The target was a beta-lactamase from Muribaculaceae.

Target sequence: MVMTRFAKCLFKTAFVVLWQLLVASCNGGRANADNDVYDLLRQDISGFVEKQHGKIGVAVITDRKDTLTVNNTPDFPLMSMFKLHQSIAICRNFGENGIGLDSVLNIKQCEMNKNTWSPMLKNNMDKDFLIPVSGLLEYILVHSDNNASNLLFNRVVSVAETDSIVASILPDRGFRLMYNEYEMLQDKSLSYKNVSSPLAYALMIDKLFTDSLMPHSMQAFVKQAMYNCETGMGRIAAPLADIPGVAFAHRTGSGYVNPQGEIIAVNDGGYVTLPSGQSYSIAVFVKDFAGTQDEAESVIAKISELVYNRLSELK

Starting minibinder sequence: MEELKKPMPFYIFDKNGKLTSYAVAYEDEDGKYKVKLYSPDQPKDEPEEEYTFDDEEEFYEFLMELG

The two are predicted to dock like this:
């Protein structure tokens, strides 16, 4: 009888210590196996990228917050990729000032450029119209509309304010916004001044999907518009399109051909959710590419395939 | 009243991007179109100006000239 009380105490103590040792051992082994997958993935991507006819930058952030980068320099031209920075900045500004996305702008035909990509202009030919800011955000995020982007910069939150607001959420910055779409159209060389590292872009996506950056309804709206984005489906999305249960939200950018005959930018960045519930943020920038747009998109698609295959090995 | 009409808020900025006024446009319970203009620098519940239209086209034309 006396033995029972003392034996129960020793048994409980030994059981707790054994359980803690087992947990520590399992966690250590998993961390080492994950590092091997990331190292192999980095080697796969680096080996592929080195053979390509341009500078290619890659960043991946896993749902465990591990990062992988190749050519992570802050000099990749963003092109329309900055429309995500623009959307985040507007939503943060509106949240701080109690302004809703249902705020209406009165748009005059004379405020729009007929010589730029604009489904909004095509839908409103020869008339002035009213549109809520949410409609303008949809045009820039889903359709990459240049008139909607320029109107938002001119009327709501400037390029300089956008740069400052987004810099406040990225601890190392890693990007610079200087010019709007109209300015870059007038002098295409200015496109090289709106830049990001792949990691800065991937981190912005990671924060958008995993942190609280703005009022919940606005953040949900931006995410949904990125899921609906119709551009660049031959890039990151291409190897994912036939995989059941994969969700992908993204933004794209495409540049002009420079005097050297190179495409200055073919870009894609987004958030991938796998059927397992695993997720990752990915950014791929193709700079000064000596080839066709289809070839550059195939480069991005191959990198996306490599990332998917290796990260699907993690459990 | 059969249907609820959503008010349309307008935020009016100067050429430097500073908010200079706030407007709300809506259809009231009697089917009249109203526009109330407020100053952001004087946080009163009272509008600085109020406009009423019976005609939807005149209301829309007024909204196109705000700011």
């Amino acid at each position: 009888m006396v033995m029972t009380r003392f034996a129960k105490c020793l048994f409980k103590t030994a059981f707790v210590v054994l359980w803690q040792l087992l947990v520590a051992s399992c966690n250590g082994g998993r961390a080492n196996a994950d590092n091997d997958v990331y190292d192999l993935l980095r080697q796969d991507i680096s080996g592929f990228v080195e053979k390509q006819h341009g500078k290619i930058g890659v960043a991946v952030i896993t749902d465990r917050k591990d990062t992988l980068t190749v050519n992570n320099t802050p000099d990749f031209p963003l092109m329309s990729m900055f429309k995500l920075h623009q959307s985040i900045a507007i939503c943060r500004n509106f949240g701080e000032n109690g302004i809703g996305l249902d705020s209406v702008l009165n748009i005059k035909q004379c405020e729009m450029n007929k010589n730029t990509w604009s489904p909004m202009l095509k839908n409103n030919m020869d008339k002035d119209f009213l549109i809520p800011v949410s409609g303008l955000l949809e045009y820039i995020l889903v359709h990459s509309d240049n008139n909607a982007s320029n109107l938002l910069f001119n009327r709501v939150v400037s390029v300089a304010e956008t740069d400052s607001i987004v810099a406040s959420i990225l601890p190392d910055r890693g990007f610079r916004l200087m010019y709007n779409e109209y300015e870059m159209l007038q002098d295409k060389s200015l496109s090289y001044k709106n830049v990001s590292s792949p990691l800065a872009y991937a981190l912005m996506i990671d924060k958008l999907f995993t942190d609280s950056l703005m009022p919940h309804s606005m953040q949900a709206f931006v995410k949904q518009a990125m899921y609906n984005c119709e551009t660049g489906m031959g890039r990151i999305a291409a190897p994912l399109a036939d995989i059941p249960g994969v969700a992908f939200a993204h933004r794209t950018g495409s540049g002009y051909v420079n005097p050297q005959g190179e495409i200055i930018a073919v870009n894609d960045g987004g958030y991938v959710t796998l059927p397992s519930g695993q997720s990752y943020s990915i950014a791929v920038f193709v700079k000064d590419f000596a080839g066709t747009q289809d070839e550059a998109e195939s480069v991005i698609a191959k990198i996306s395939e490599l990332v998917y295959n290796r990260l699907s090995e993690l459990k | 009243m059969e249907e609820l009409k959503k008010p349309m808020p307008f935020y009016i900025f100067d050429k430097n991007g500073k908010l200079t006024s706030y407007a709300v446009a809506y259809e009231d319970e009697d089917g009249k179109y109203k526009v109330k203009l407020y100053s952001p620098d004087q946080p009163k519940d009272e509008p600085e100006e109020e406009y009423t239209f019976d005609d939807e086209e005149e209301f829309y034309e007024f909204l196109m000239e705000l700011g």

All structures and effects on binding described here were computed predictions, and none was measured.

## Design 1: Pro9Thr + Leu19Tyr

Pro9Thr + Leu19Tyr, when placed in the starting binder, shifted predicted binding favorably. In the binder's first strand, Thr9 kept the backbone hydrogen bond to target Val104 but lost proline's packing against target Asp102. Binder loop residue Leu19 had made no steady contact, whereas Tyr19 lay against target Asn97 and Ile99. Binder Phe13 also gained contact with target Arg155, and the binder's Gly17 backbone bonded to target Asn93.

The broader interface may explain the gain, although neither swap was tested alone. This design became the parent, the basis for further swaps.

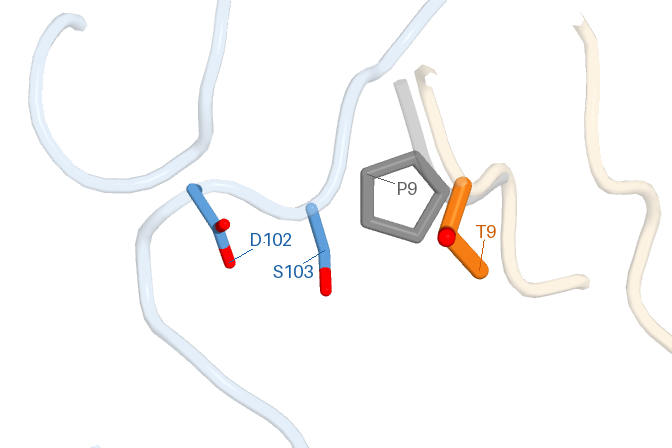
Pro9Thr is shown near target Asp102 and Ser103, with the old side chain gray, the new one orange and target residues blue. Each close-up shows one of several predicted models, with close polar atoms joined by dashes; the text goes by what most predictions agree on, which may be fewer bonds.

## Design 2: Tyr11Asn + Met64Leu

Relative to the parent, Tyr11Asn + Met64Leu made the predicted interaction weaker. Binder Tyr11 had packed against target Ile99 and Ser103; asparagine kept the former contact and hydrogen-bonded to the serine instead. In the binder's helix, Leu64 retained most of methionine's contacts but no longer packed against target Asn106. Lost packing may have outweighed the new hydrogen bonds, but either swap could have been responsible. Neither was kept.

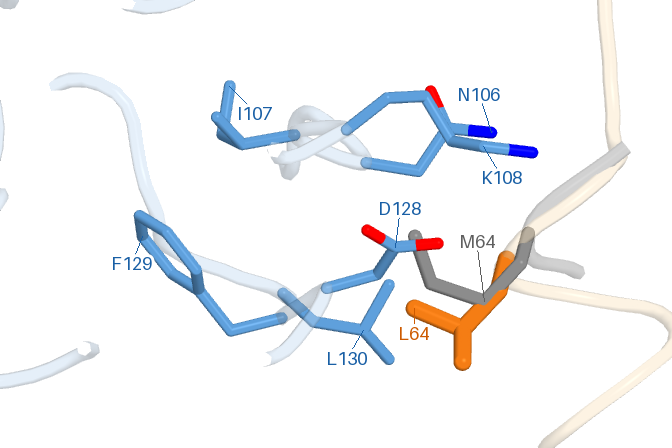
Met64Leu is shown among target Asn106, Ile107, Lys108, Asp128, Phe129 and Leu130.

## Design 3: Tyr11His

With Tyr11His, the complex was predicted to form more readily. Histidine preserved tyrosine's contact with target Ile99 and added a hydrogen bond to target Ser103. A compact, polar ring plausibly suits a site where a hydrophobic side chain lies beside a hydroxyl. Asparagine had also bonded to that serine, but it lacked a ring and came with a second swap. His11 was carried forward.

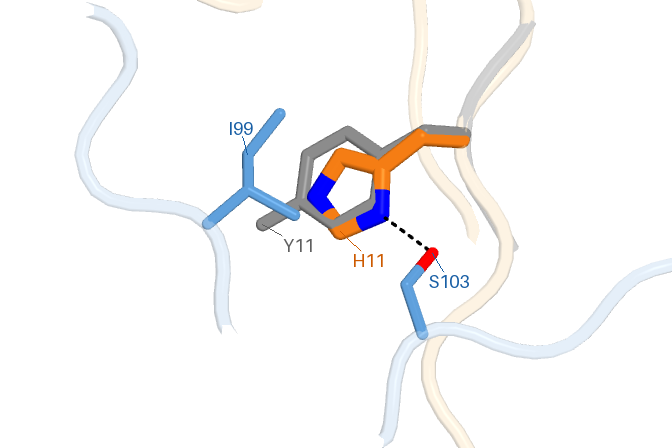
Tyr11His is shown beside target Ile99 and Ser103.

## Design 4: Phe13Val + Leu63Val

For Phe13Val + Leu63Val, predicted binding deteriorated sharply relative to the parent. Binder Phe13 had rested against target Phe94, Ile99, Arg155 and Val156, whereas valine only grazed Arg155. Binder Val63 kept the backbone hydrogen bond to target Asn106 and gained contact with target Leu130. The likelier cause was that Val13 was too short to cover a largely hydrophobic patch, though the swaps were not separated. The parent was retained.

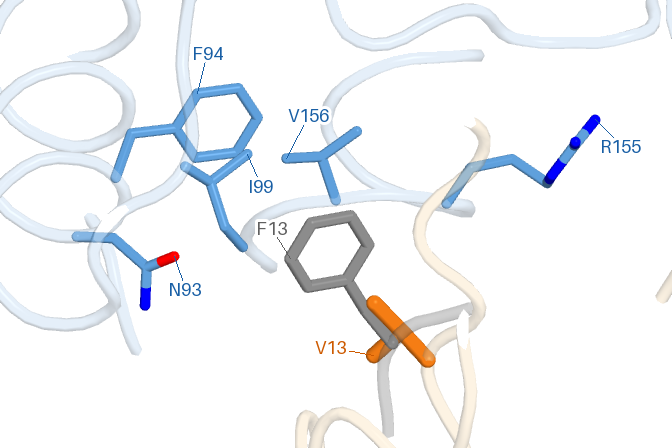
Phe13Val is shown with target Asn93, Phe94, Ile99, Arg155 and Val156.

## Design 5: Tyr60Phe

Tyr60Phe, when placed in the parent, left predicted binding about where it was. Removing the hydroxyl from this helix residue eliminated a hydrogen bond to the backbone of target Asp128, while the ring stayed against target Leu130. Binder Met64 also lost contact with target Phe129. The hydrogen bond apparently contributed little, perhaps because water could satisfy the same groups. The swap was not adopted.

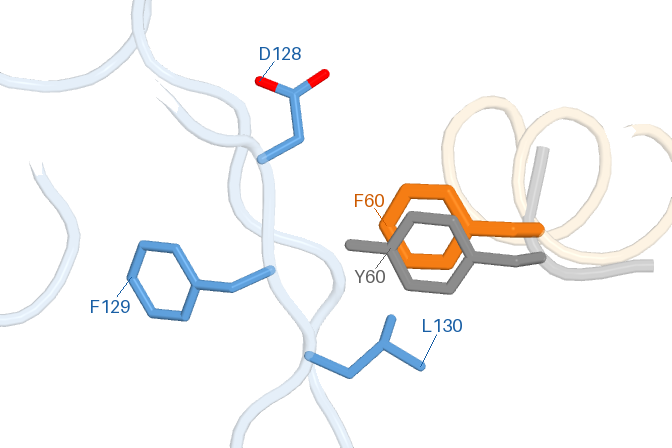
Tyr60Phe is shown next to target Asp128, Phe129 and Leu130.

## Design 6: Phe10Tyr + Met64Asn

Compared with the parent, Phe10Tyr + Met64Asn made the modelled interaction much weaker. Binder Phe10 had contacted target Val104 and Leu130, and binder Met64 had lain across target Asn106, Asp128, Phe129 and Leu130. The variant could not be placed reliably on the target, so its contacts were unknown. Both swaps put polar groups at packed positions, where shedding water may have been costly. Both were discarded.

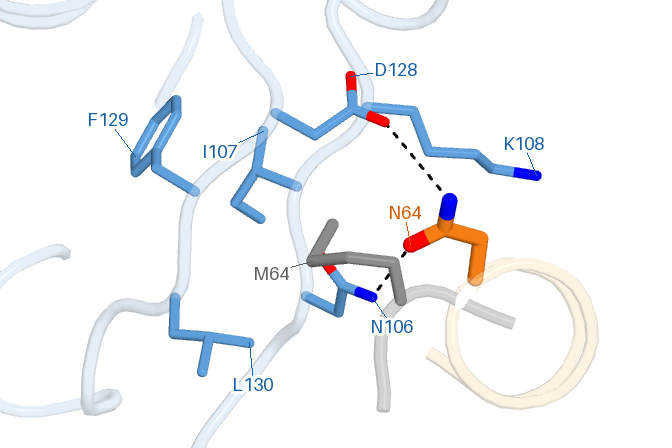
Met64Asn is shown with target Asn106, Ile107, Lys108, Asp128, Phe129 and Leu130.

## Design 7: Gly17Ser

After Gly17Ser, the complex was expected to form more readily. Glycine's backbone hydrogen bond to target Asn93 gave way to bonds from serine to both the backbone and side chain of target Ser158, along with packing against target Glu161. Binder His11 gained packing with target Ser103, while binder Phe13 lost contact with target Arg155. A small hydroxyl-bearing side chain appeared to suit this polar edge of the site, and Ser17 joined the parent.

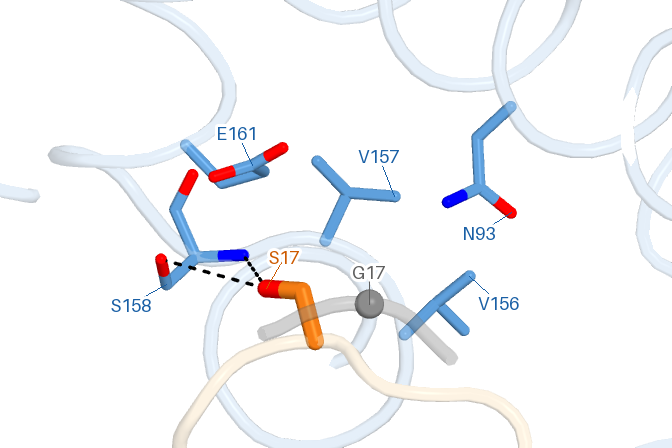
Gly17Ser is shown near target Asn93, Val156, Val157, Ser158 and Glu161.

## Design 8: Glu65Asn

With Glu65Asn, predicted binding persisted essentially unchanged. Binder Glu65 had formed a salt bridge with target Lys108, whereas the shorter, neutral asparagine only brushed that lysine and target Asn106. The salt bridge therefore seemed dispensable, as is common for charge pairs exposed to water. The parent kept Glu65.

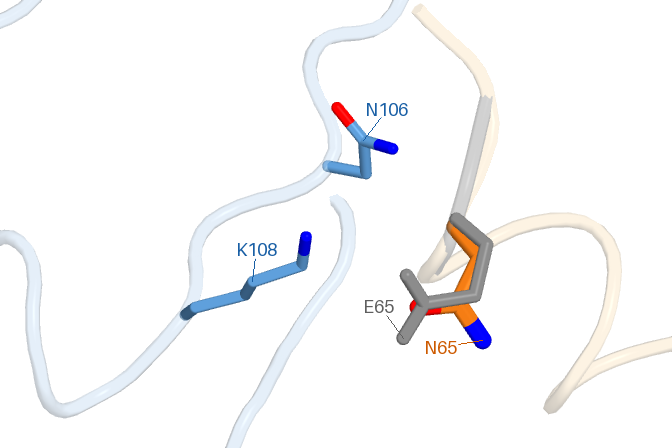
Glu65Asn is shown beside target Asn106 and Lys108.

## Design 9: Phe13Glu

Placing Phe13Glu in the parent shifted predicted binding very unfavorably. The ring's packing against target Phe94, Ile99 and Val156 was replaced by marginal contact with target Asn154 and Arg155. The binder moved on the target, and its Ser17 lost the hydrogen bonds to target Ser158. A carboxylate is a poor match for a nonpolar patch, and this result, consistent with the valine variant, suggested a need for hydrophobic bulk here. Phe13 was retained.

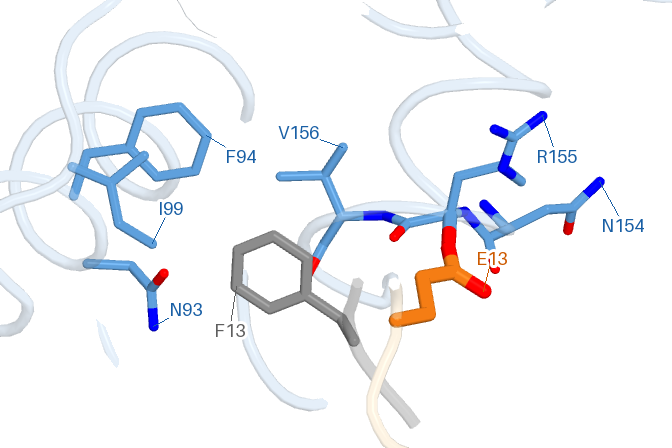
Phe13Glu is shown among target Asn93, Phe94, Ile99, Asn154, Arg155 and Val156.

## Design 10: Ser17His

Relative to the parent, Ser17His weakened the computed interaction. Where serine had engaged target Ser158 and Glu161, histidine hydrogen-bonded to the backbones of target Phe153, Asn154 and Ser158 and to Glu161, with additional packing nearby. However, binder Phe13 lost contact with target Phe94 and Ile99. The larger loop residue may have gained its contacts at the expense of more valuable hydrophobic ones. Ser17 stayed.

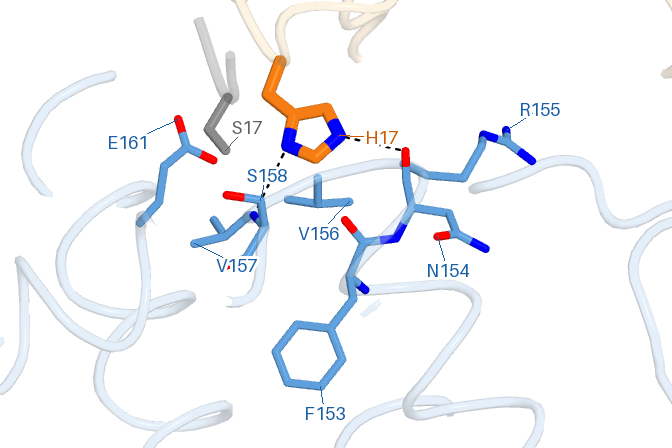
Ser17His is shown alongside target Phe153 through Ser158 and Glu161.

## Design 11: Leu63Phe

With Leu63Phe, the complex was predicted to form far less readily. Phenylalanine kept leucine's backbone hydrogen bond to target Asn106 and added packing against target Val104 and Leu130. Meanwhile, binder Phe10 left target Leu130 for Leu105 and Asn106, and binder Met64 lost contact with target Ile107. The added ring probably crowded its neighbors out of better positions. The swap was dropped.

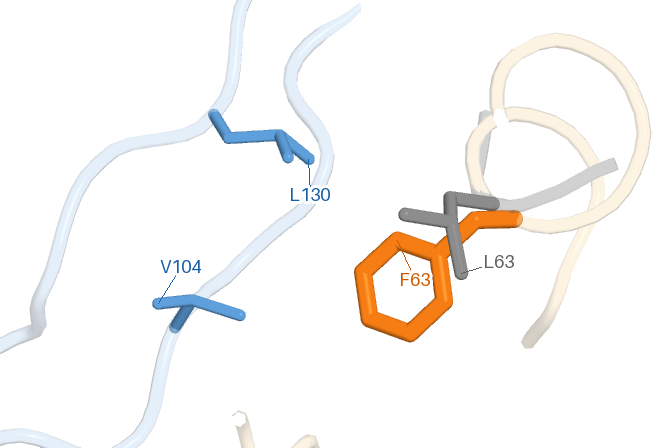
Leu63Phe is shown next to target Val104 and Leu130.

## Design 12: Pro40Ala + Asp41Asn

For Pro40Ala + Asp41Asn, modelled binding remained about level with the parent. Neither binder loop position made steady contact with the target before or after the swaps, which probably explains why removing a rigid residue and a charge mattered little. The parent was left unchanged.

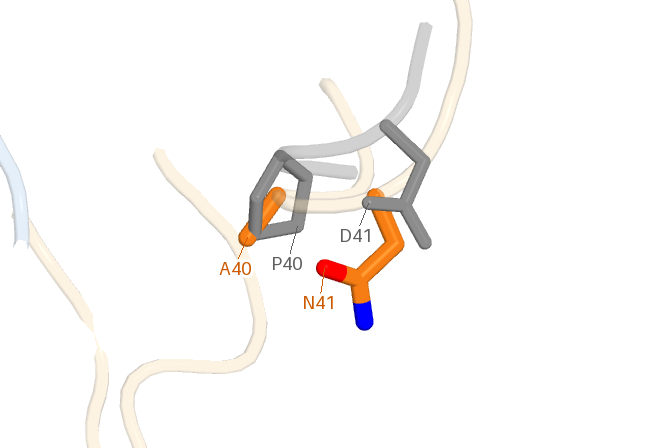
Pro40Ala + Asp41Asn is shown, with no target residue close enough to be drawn.

## Design 13: Met8Ser + Ser17Gly

Met8Ser + Ser17Gly, when introduced into the parent, caused a large unfavorable shift in predicted binding. Binder Met8 had covered target Val104 and Leu130, but serine scarcely reached Val104. Binder Gly17 gave up the contacts with target Ser158 and Glu161 and returned to bonding with target Asn93. Undoing the gain of design 7 presumably explained part of the decline, and its size suggested that losing methionine's hydrophobic packing added to it. Neither swap was kept.

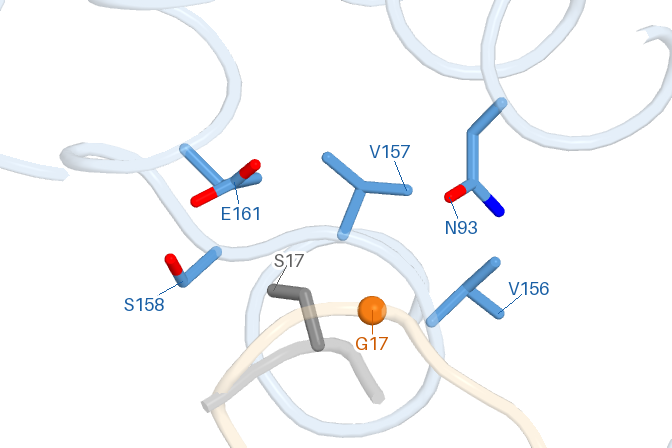
Ser17Gly is shown near target Asn93, Val156, Val157, Ser158 and Glu161.

## Design 14: Phe10Ile

Against the parent, Phe10Ile made the predicted interaction much weaker. Phenylalanine had spanned target Val104 and Leu130, whereas isoleucine reached only Val104. Farther away, binder Ser17 lost a hydrogen bond to target Ser158 and its contact with target Glu161, and binder Tyr19 parted from target Asn97. Hydrophobicity alone seemed insufficient, and the ring's shape and reach may have helped seat the strand and adjoining loop. Phe10 was retained.

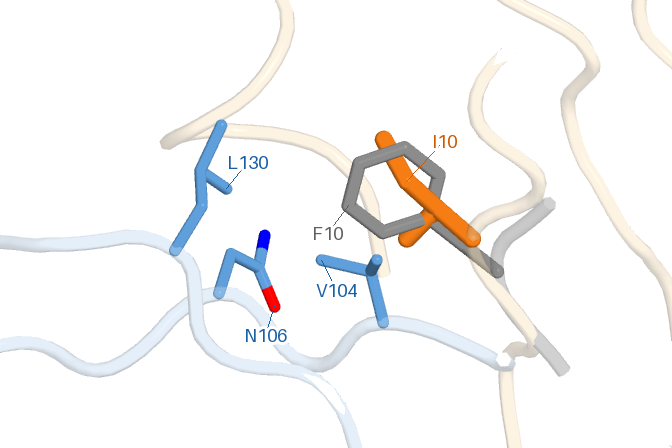
Phe10Ile is shown with target Val104, Asn106 and Leu130.

## Final design and target preferences

Design 7 was the best overall. It carried Pro9Thr + Tyr11His + Gly17Ser + Leu19Tyr and was predicted to bind far better than the starting binder, with a confidently modelled interface.

Final sequence: MEELKKPMTFHIFDKNSKYTSYAVAYEDEDGKYKVKLYSPDQPKDEPEEEYTFDDEEEFYEFLMELG

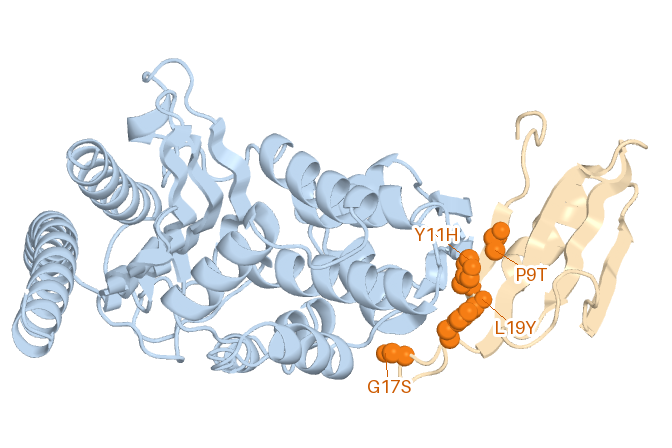
The whole final complex is shown with the target pale blue, the binder pale orange and side chains that differ from the start as orange spheres.

The predictions favored an interface carried by the binder's first strand, with a backbone hydrogen bond from position 9 to target Val104. The clearest preferences were for phenylalanine at binder position 10, across target Val104 and Leu130, and at position 13, against target Phe94, Ile99 and Val156. A long hydrophobic residue at binder position 8 probably helped as well.

Around these anchors, the predictions favored a compact polar ring at binder position 11, bonded to target Ser103, and a small hydrogen-bonding residue at position 17, facing target Ser158. Binder Tyr19 extended the contact surface, though its benefit was seen only together with Thr9. At the end of the binder's helix, the backbones of Leu63, Met64 and Leu66 bonded to target Asn106. Methionine remained the safest choice at position 64, although its replacements were tested only in pairs.

The binder's Tyr60 hydroxyl, Glu65 salt bridge and loop positions 40 and 41 appeared to matter little. The predictions argued against shrinking either phenylalanine anchor, placing a negative charge at binder position 13, or adding bulk at 17 or 63, where new contacts came at the cost of the anchors' packing.